Designing a Minibinder for an Actinomycete PH Domain

An exposed β-strand edge poses a chemical problem: a binder must replace water at its backbone hydrogen-bonding groups while fitting side chains against the surrounding surface. Here that edge belongs to a PH domain-containing protein from Actinomycetes, and the binder has 66 residues. Every structure is modelled, and every effect comes from a computed assessment of the interface, not from measurement.

Target: MAKNGPVYDRREQYDQIVSGLLDGERVIAVYDAIGAGTGFIGITDLRVIIQDKSFIGKKVALVSVPYSKISSVAVVSNKSFGGSFFSTSSIAVTAGTHVHEIEFRGSDKAHHVHNVVLWHITR

Starting binder: EREVIHSFSRRTMDNLARIIREKYGDNPEAQELLAIVEENFDTQILPDEAVRRLRRLGILEEAFNQ

The binder's first strand runs antiparallel to the target's strand from S71 to K79, with target helices nearby carrying H114, L118, I121 and T122. Below, positions up to 66 are the binder's, and all higher ones are the target's. Each mutant is made from, and compared with, the running best, which at first is the starting binder.

1. What does R11F do to the interaction with the target? It is predicted to loosen it greatly. R11, in the binder's first helix, only grazes the target's S68 and S71. Phenylalanine replaces a flexible, charged side chain with a rigid, nonpolar ring, and the mutant has no reliable placement on the target. Such faint original contacts do not explain so large a loss. The change is dropped.

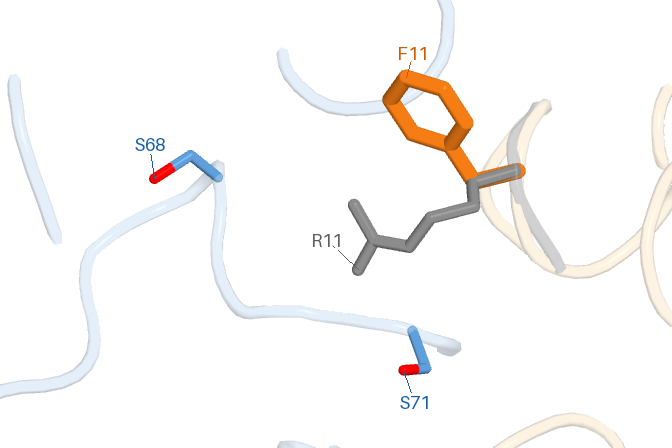
R11F, laid onto the earlier design's pose near S68 and S71, with the old side chain gray, the new one orange and target residues blue. Each close-up shows one of several predicted models, with close polar atoms joined by dashes; the text follows the consensus of the predictions, so the two can differ.

2. Does E3D impair binding to the target? Yes, the prediction is for weaker binding. E3 lies in the binder's strand and pairs, backbone to backbone, with the target's S77. Aspartate keeps the charge but is shorter and less suited to β-strands, which may be why the mutant cannot be docked with confidence. The running best is unchanged.

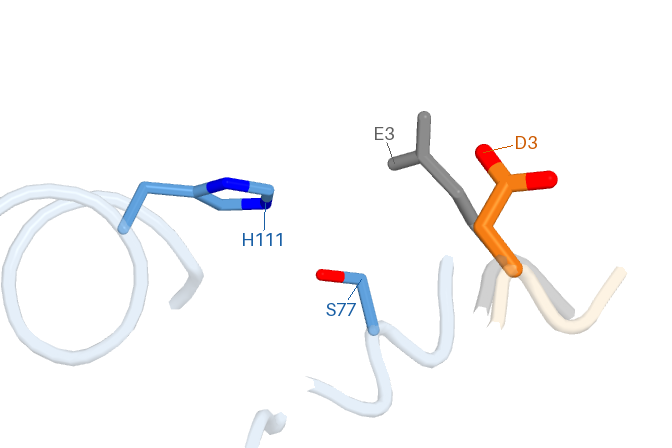
E3D beside the target's S77 and H111.

3. What affinity change is expected when I5N, S7H and S9T are combined? A large decrease. These three binder positions form backbone hydrogen bonds with the target's V75, V73 and S71 respectively, and S7 also bonds to H114. No dependable pose remains. Asparagine is a poor strand former and histidine is much bulkier than serine, but the loss cannot be assigned to any one change. None is kept.

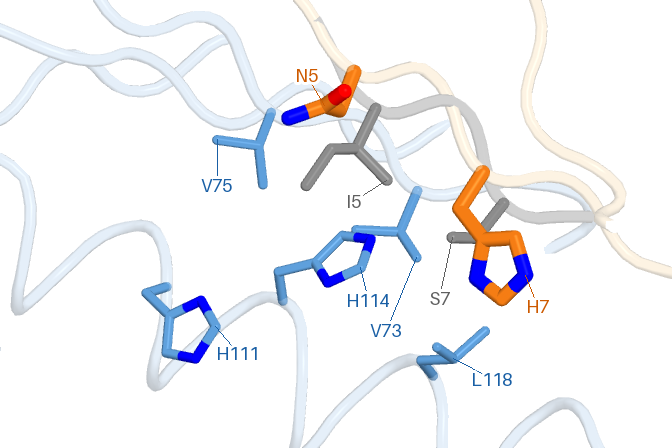
S7H and I5N with the target's V73, V75, H111, H114 and L118.

4. Do E3T and F64E together weaken or strengthen the binder's grip? They weaken it, according to the model. E3 pairs with the target's S77, while F64, in the binder's fourth helix, rests against S71, S72 and T94. The mutant's position is uncertain. Threonine generally suits strands, so trading a packed ring for a charge is the likelier cause, though this pair cannot establish that. Both are discarded.

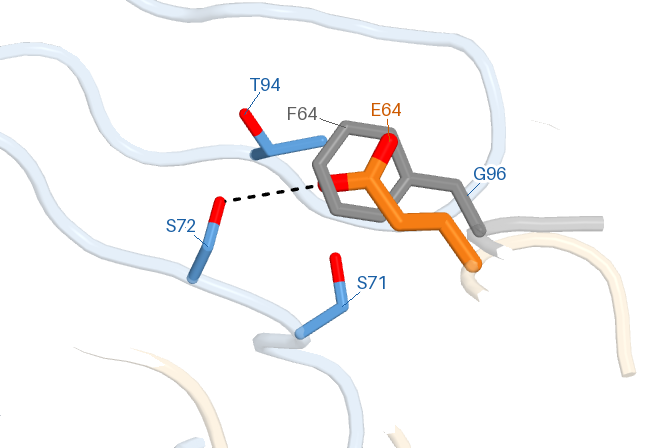
F64E near the target's S71, S72, T94 and G96.

5. Does S7F make this a better binder? No, a much worse one is predicted. S7 pairs with the backbone of the target's V73 and hydrogen-bonds to H114, so it sits where the target's strand meets a helix. With phenylalanine there, no convincing complex forms in the model. The ring probably lacks room and obstructs strand pairing. S7 stays for this round.

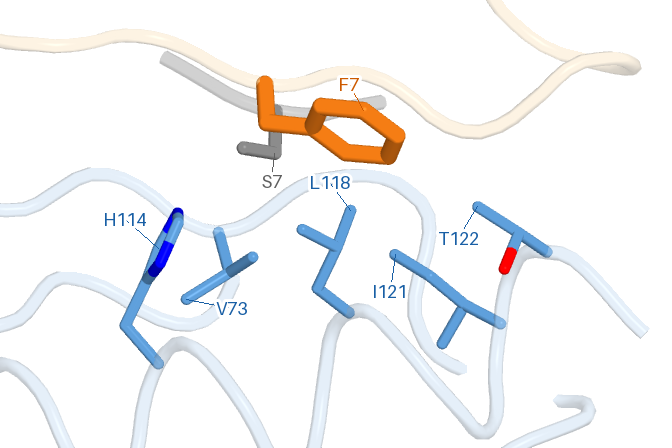
S7F among the target's V73, H114, L118, I121 and T122.

6. How does S9D affect the interaction? It loosens the modelled interaction. S9, in the loop just after the binder's strand, lies against the target's S71 and shares a backbone hydrogen bond with it. The aspartate mutant finds no trustworthy pose. A short, negatively charged side chain may be costly to strip of water so close to the target's backbone carbonyls. It is not carried forward.

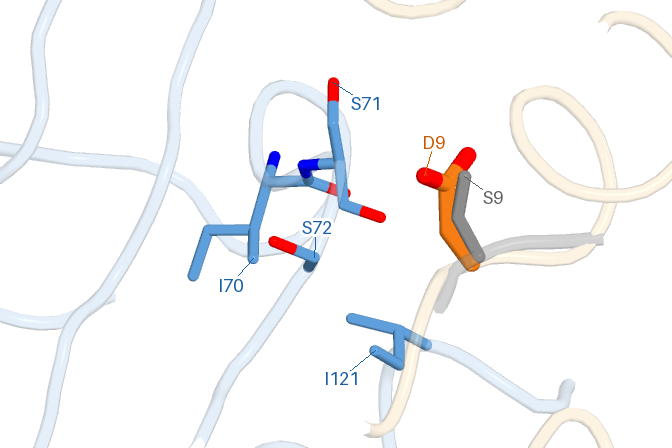
S9D, laid onto the earlier design's pose, with the target's I70, S71, S72 and I121.

7. Is binding impaired by E3K with I5V? Yes, it is expected to suffer. These binder strand residues pair with the target's S77 and V75. One change reverses a charge and the other trims a nonpolar side chain by one carbon. Both leave the backbone groups available, yet the docking becomes doubtful, and the contacts do not reveal which is responsible. The running best stands.

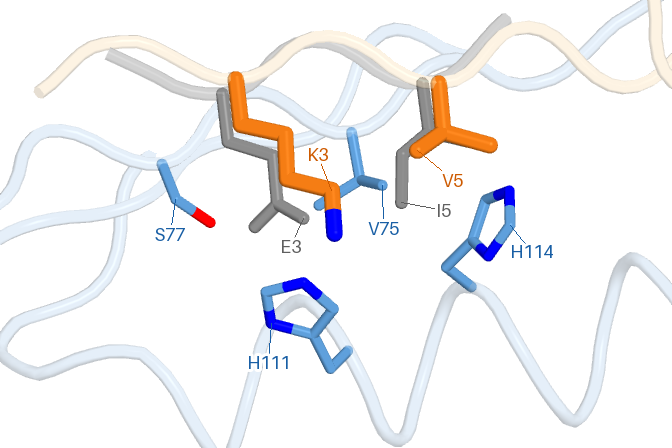
I5V and E3K with the target's V75, S77, H111 and H114.

8. What is the expected affinity change for R2S with F8S? A steep decrease. Near opposite ends of the binder's strand, R2 leans on the target's V76 and F8 on S72. Serine is too small to cover either in the same way, and the model cannot settle on a bound arrangement. Lost packing is a plausible cause, though the two changes are not separated. Neither is retained.

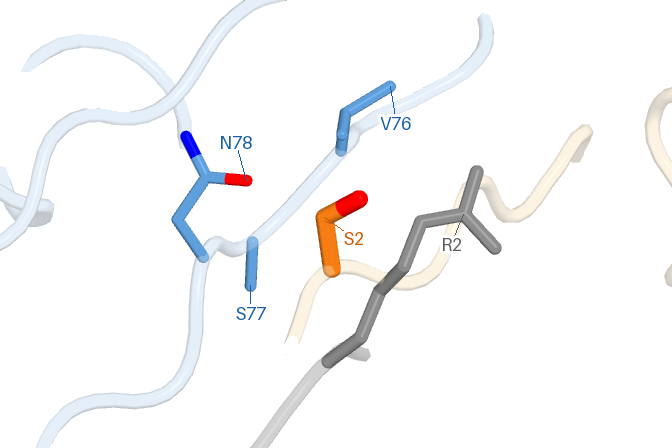
R2S beside the target's V76, S77 and N78.

9. Does F64E alone weaken or strengthen the grip? It weakens the predicted grip. The binder's F64 ring covers the target's S71, S72 and T94, and with glutamate the pose is no longer reliable. This uncharged patch probably favors a broad ring over a carboxylate that needs water. The change could by itself account for the loss in mutant 4, and is again set aside.

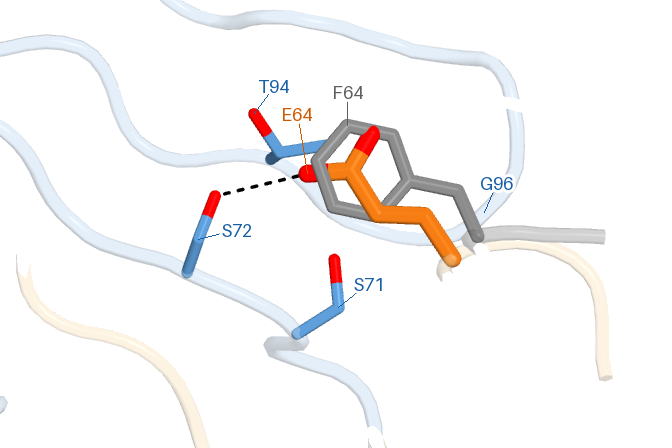
F64E against the target's S71, S72, T94 and G96.

10. Does F64Y make for a better binder? Yes, by prediction it does. Tyrosine keeps the ring's packing against the target's S71, S72 and T94 and adds a hydrogen bond to S72. That combination seems well matched to a patch of small hydroxyl-bearing residues, offering both cover and a polar partner. This mutant becomes the running best.

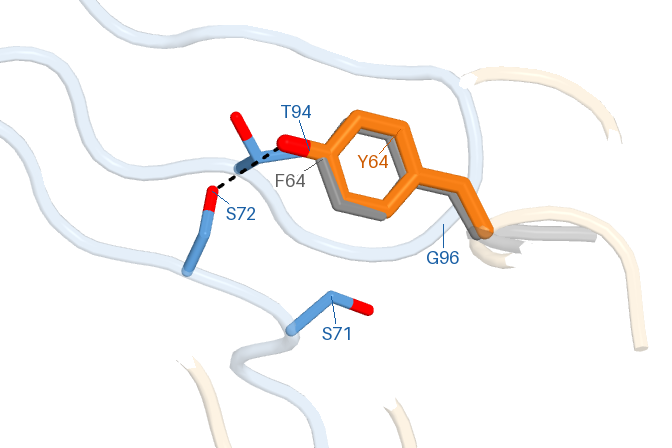
F64Y with the target's S71, S72, T94 and G96.

11. What do I5Q and I45W do to the interaction? They are predicted to loosen it severely. In the running best, I5 both pairs with and packs against the target's V75, while I45, in a binder loop, just brushes L118. The mutant cannot be placed with any assurance. Glutamine may spoil a nonpolar contact, or tryptophan may crowd the target's helix, or both. The pair is dropped.

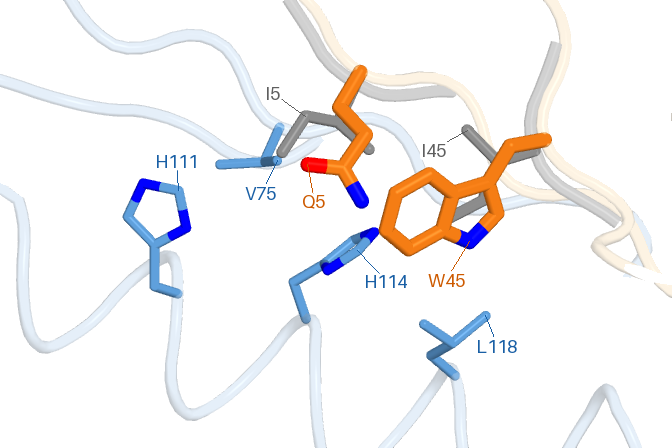
I5Q and I45W near the target's V75, H111, H114 and L118.

12. Does S9Q impair binding? No, it improves computed binding. The binder's Q9 retains the backbone bond and packing that serine had with the target's S71. It also forms hydrogen bonds to the backbones of Y67 and I70 and packs against I121. A longer, neutral amide can apparently reach and donate to carbonyls, which the aspartate of mutant 6 could not do. S9Q joins F64Y in the running best.

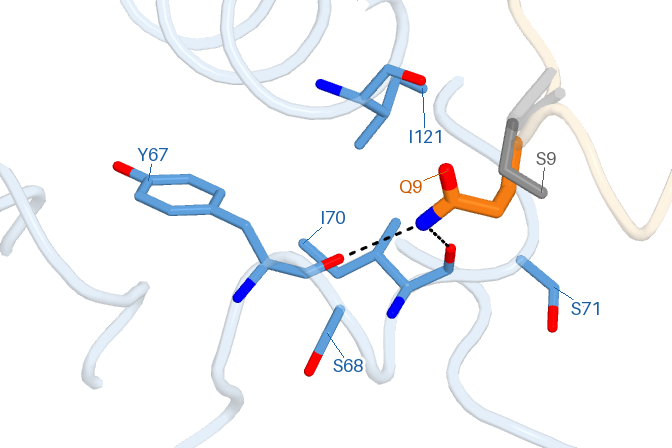
S9Q with the target's Y67, S68, I70, S71 and I121.

13. What affinity change is expected from E3I, S7A and N65A together? An increase. I3 and A7 preserve the backbone pairing with the target's S77 and V73, and A65, like N65, scarcely meets T97. Position 7 loses its hydrogen bond to the target's H114, but the backbone of the binder's I5 gains one; Q9 loses its packing on I121. Isoleucine favors strands and alanine suits tight spaces, though no single change can be credited. All three enter the running best.

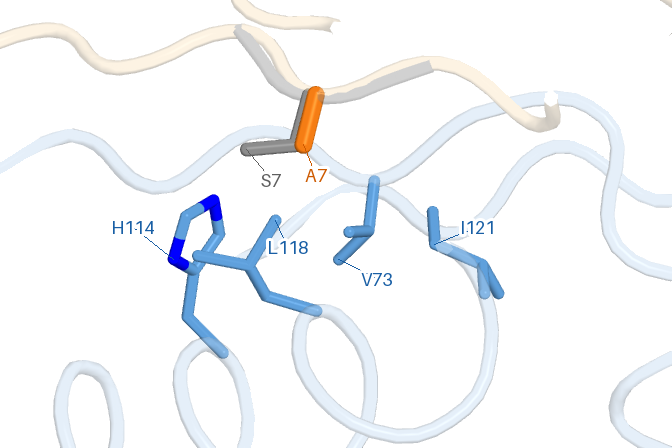
S7A among the target's V73, H114, L118 and I121.

14. Do H6Q, F8Y and Q9Y weaken or strengthen the grip? They weaken it sharply in the prediction. The binder's H6 and F8 rest on the target's A74 and S72, while Q9 bonds to the backbones of Y67, I70 and S71. No credible pose survives. Replacing the slender amide at position 9 with a bulky ring is a reasonable suspect, but the other changes may contribute. None is adopted.

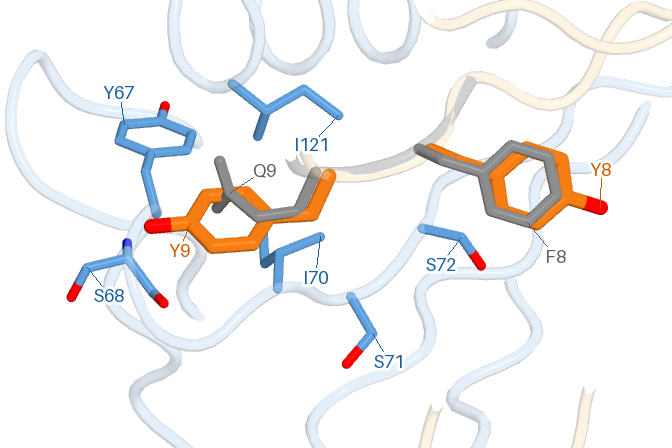
Q9Y and F8Y, laid onto the earlier design's pose, with the target's Y67, S68, I70, S71, S72 and I121.

15. Do R11F and Q44K together make a better binder? Yes, the model says they do. Where R11 only skimmed the target's S68, F11 packs against S71. In the binder's loop, K44 still rests on T122, and its hydrogen bond goes to the backbone of T122, whereas Q44 bonded to that of I121. The binder's A7 now packs on L118, and Q9 regains I121. Since R11F alone fared badly in mutant 1, either K44 or the intervening changes probably alter its effect. Both changes are kept.

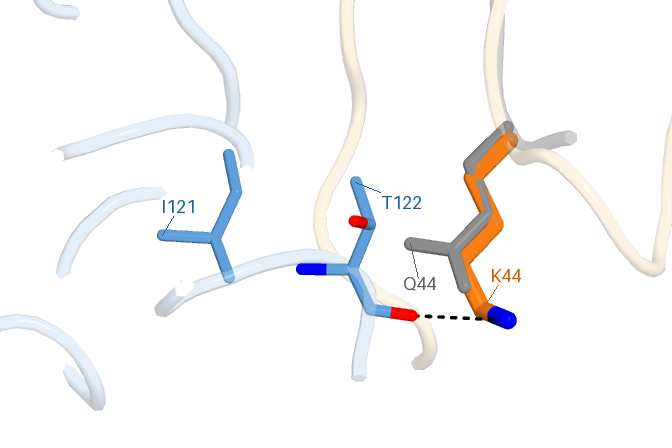
Q44K beside the target's I121 and T122.

16. What do F11N and Y64H do to the interaction? They loosen it greatly, as modelled. N11 makes no lasting target contact where F11 packed on S71. H64 still lies against S71 and T94 and hydrogen-bonds to S71, but loses both the packing and the bond with S72. The binder's Q9 trades its bond to Y67's backbone for one to S68's and leaves I121. Reduced aromatic cover around the target's S71 and S72 may explain the loss, though neither change is isolated. Both are rejected.

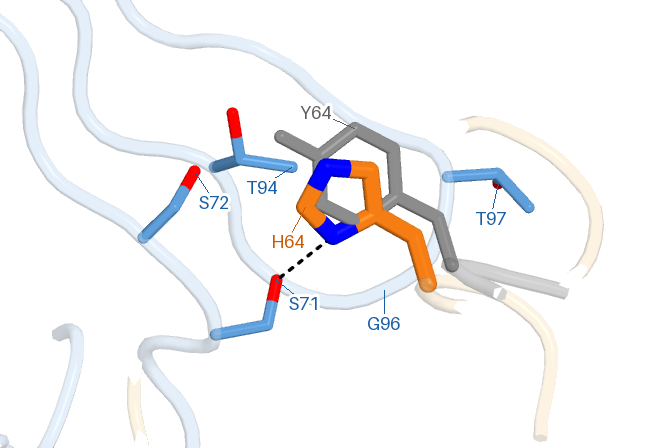
Y64H with the target's S71, S72, T94, G96 and T97.

The best design overall is mutant 15, carrying E3I, S7A, S9Q, R11F, Q44K, F64Y and N65A. It has a confidently modelled interface and is predicted to bind far better than the starting binder.

Final binder: ERIVIHAFQRFTMDNLARIIREKYGDNPEAQELLAIVEENFDTKILPDEAVRRLRRLGILEEAYAQ

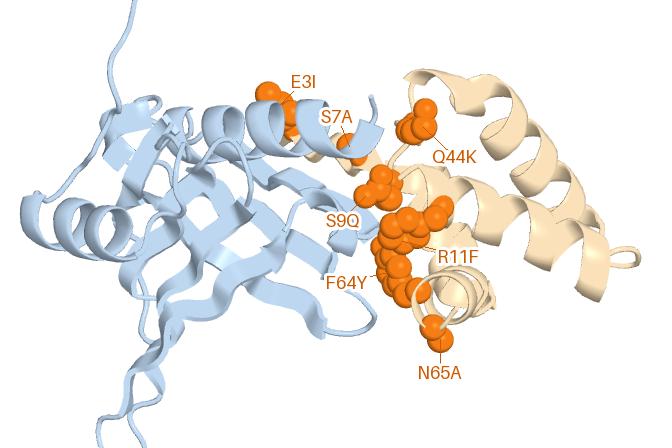
The whole final complex, with the target pale blue, the binder pale orange and side chains that differ from the start as orange spheres.

What does this target want? The predictions favor a binder whose positions 1, 3, 5, 7 and 9 pair with the backbone of the target's K79, S77, V75, V73 and S71. The best design has isoleucine at 3 and 5 and a small residue at 7, with V4, H6 and F8 covering the target's V76, A74 and S72. The clearest single gains come from glutamine at 9, reaching the target's backbone at Y67 and I70, and tyrosine at 64, covering S71, S72 and T94 while bonding to S72. F11 and K44 are supported only as a pair in the improved binder, where I45 also packs on the target's L118.

The predictions argue against bulk at binder position 7, aspartate at 3 or 9, and glutamate at 64. More tentatively, because these were tried only in combinations, they discourage polar replacements for I5 and shrinking the rings at 8, 11 and 64.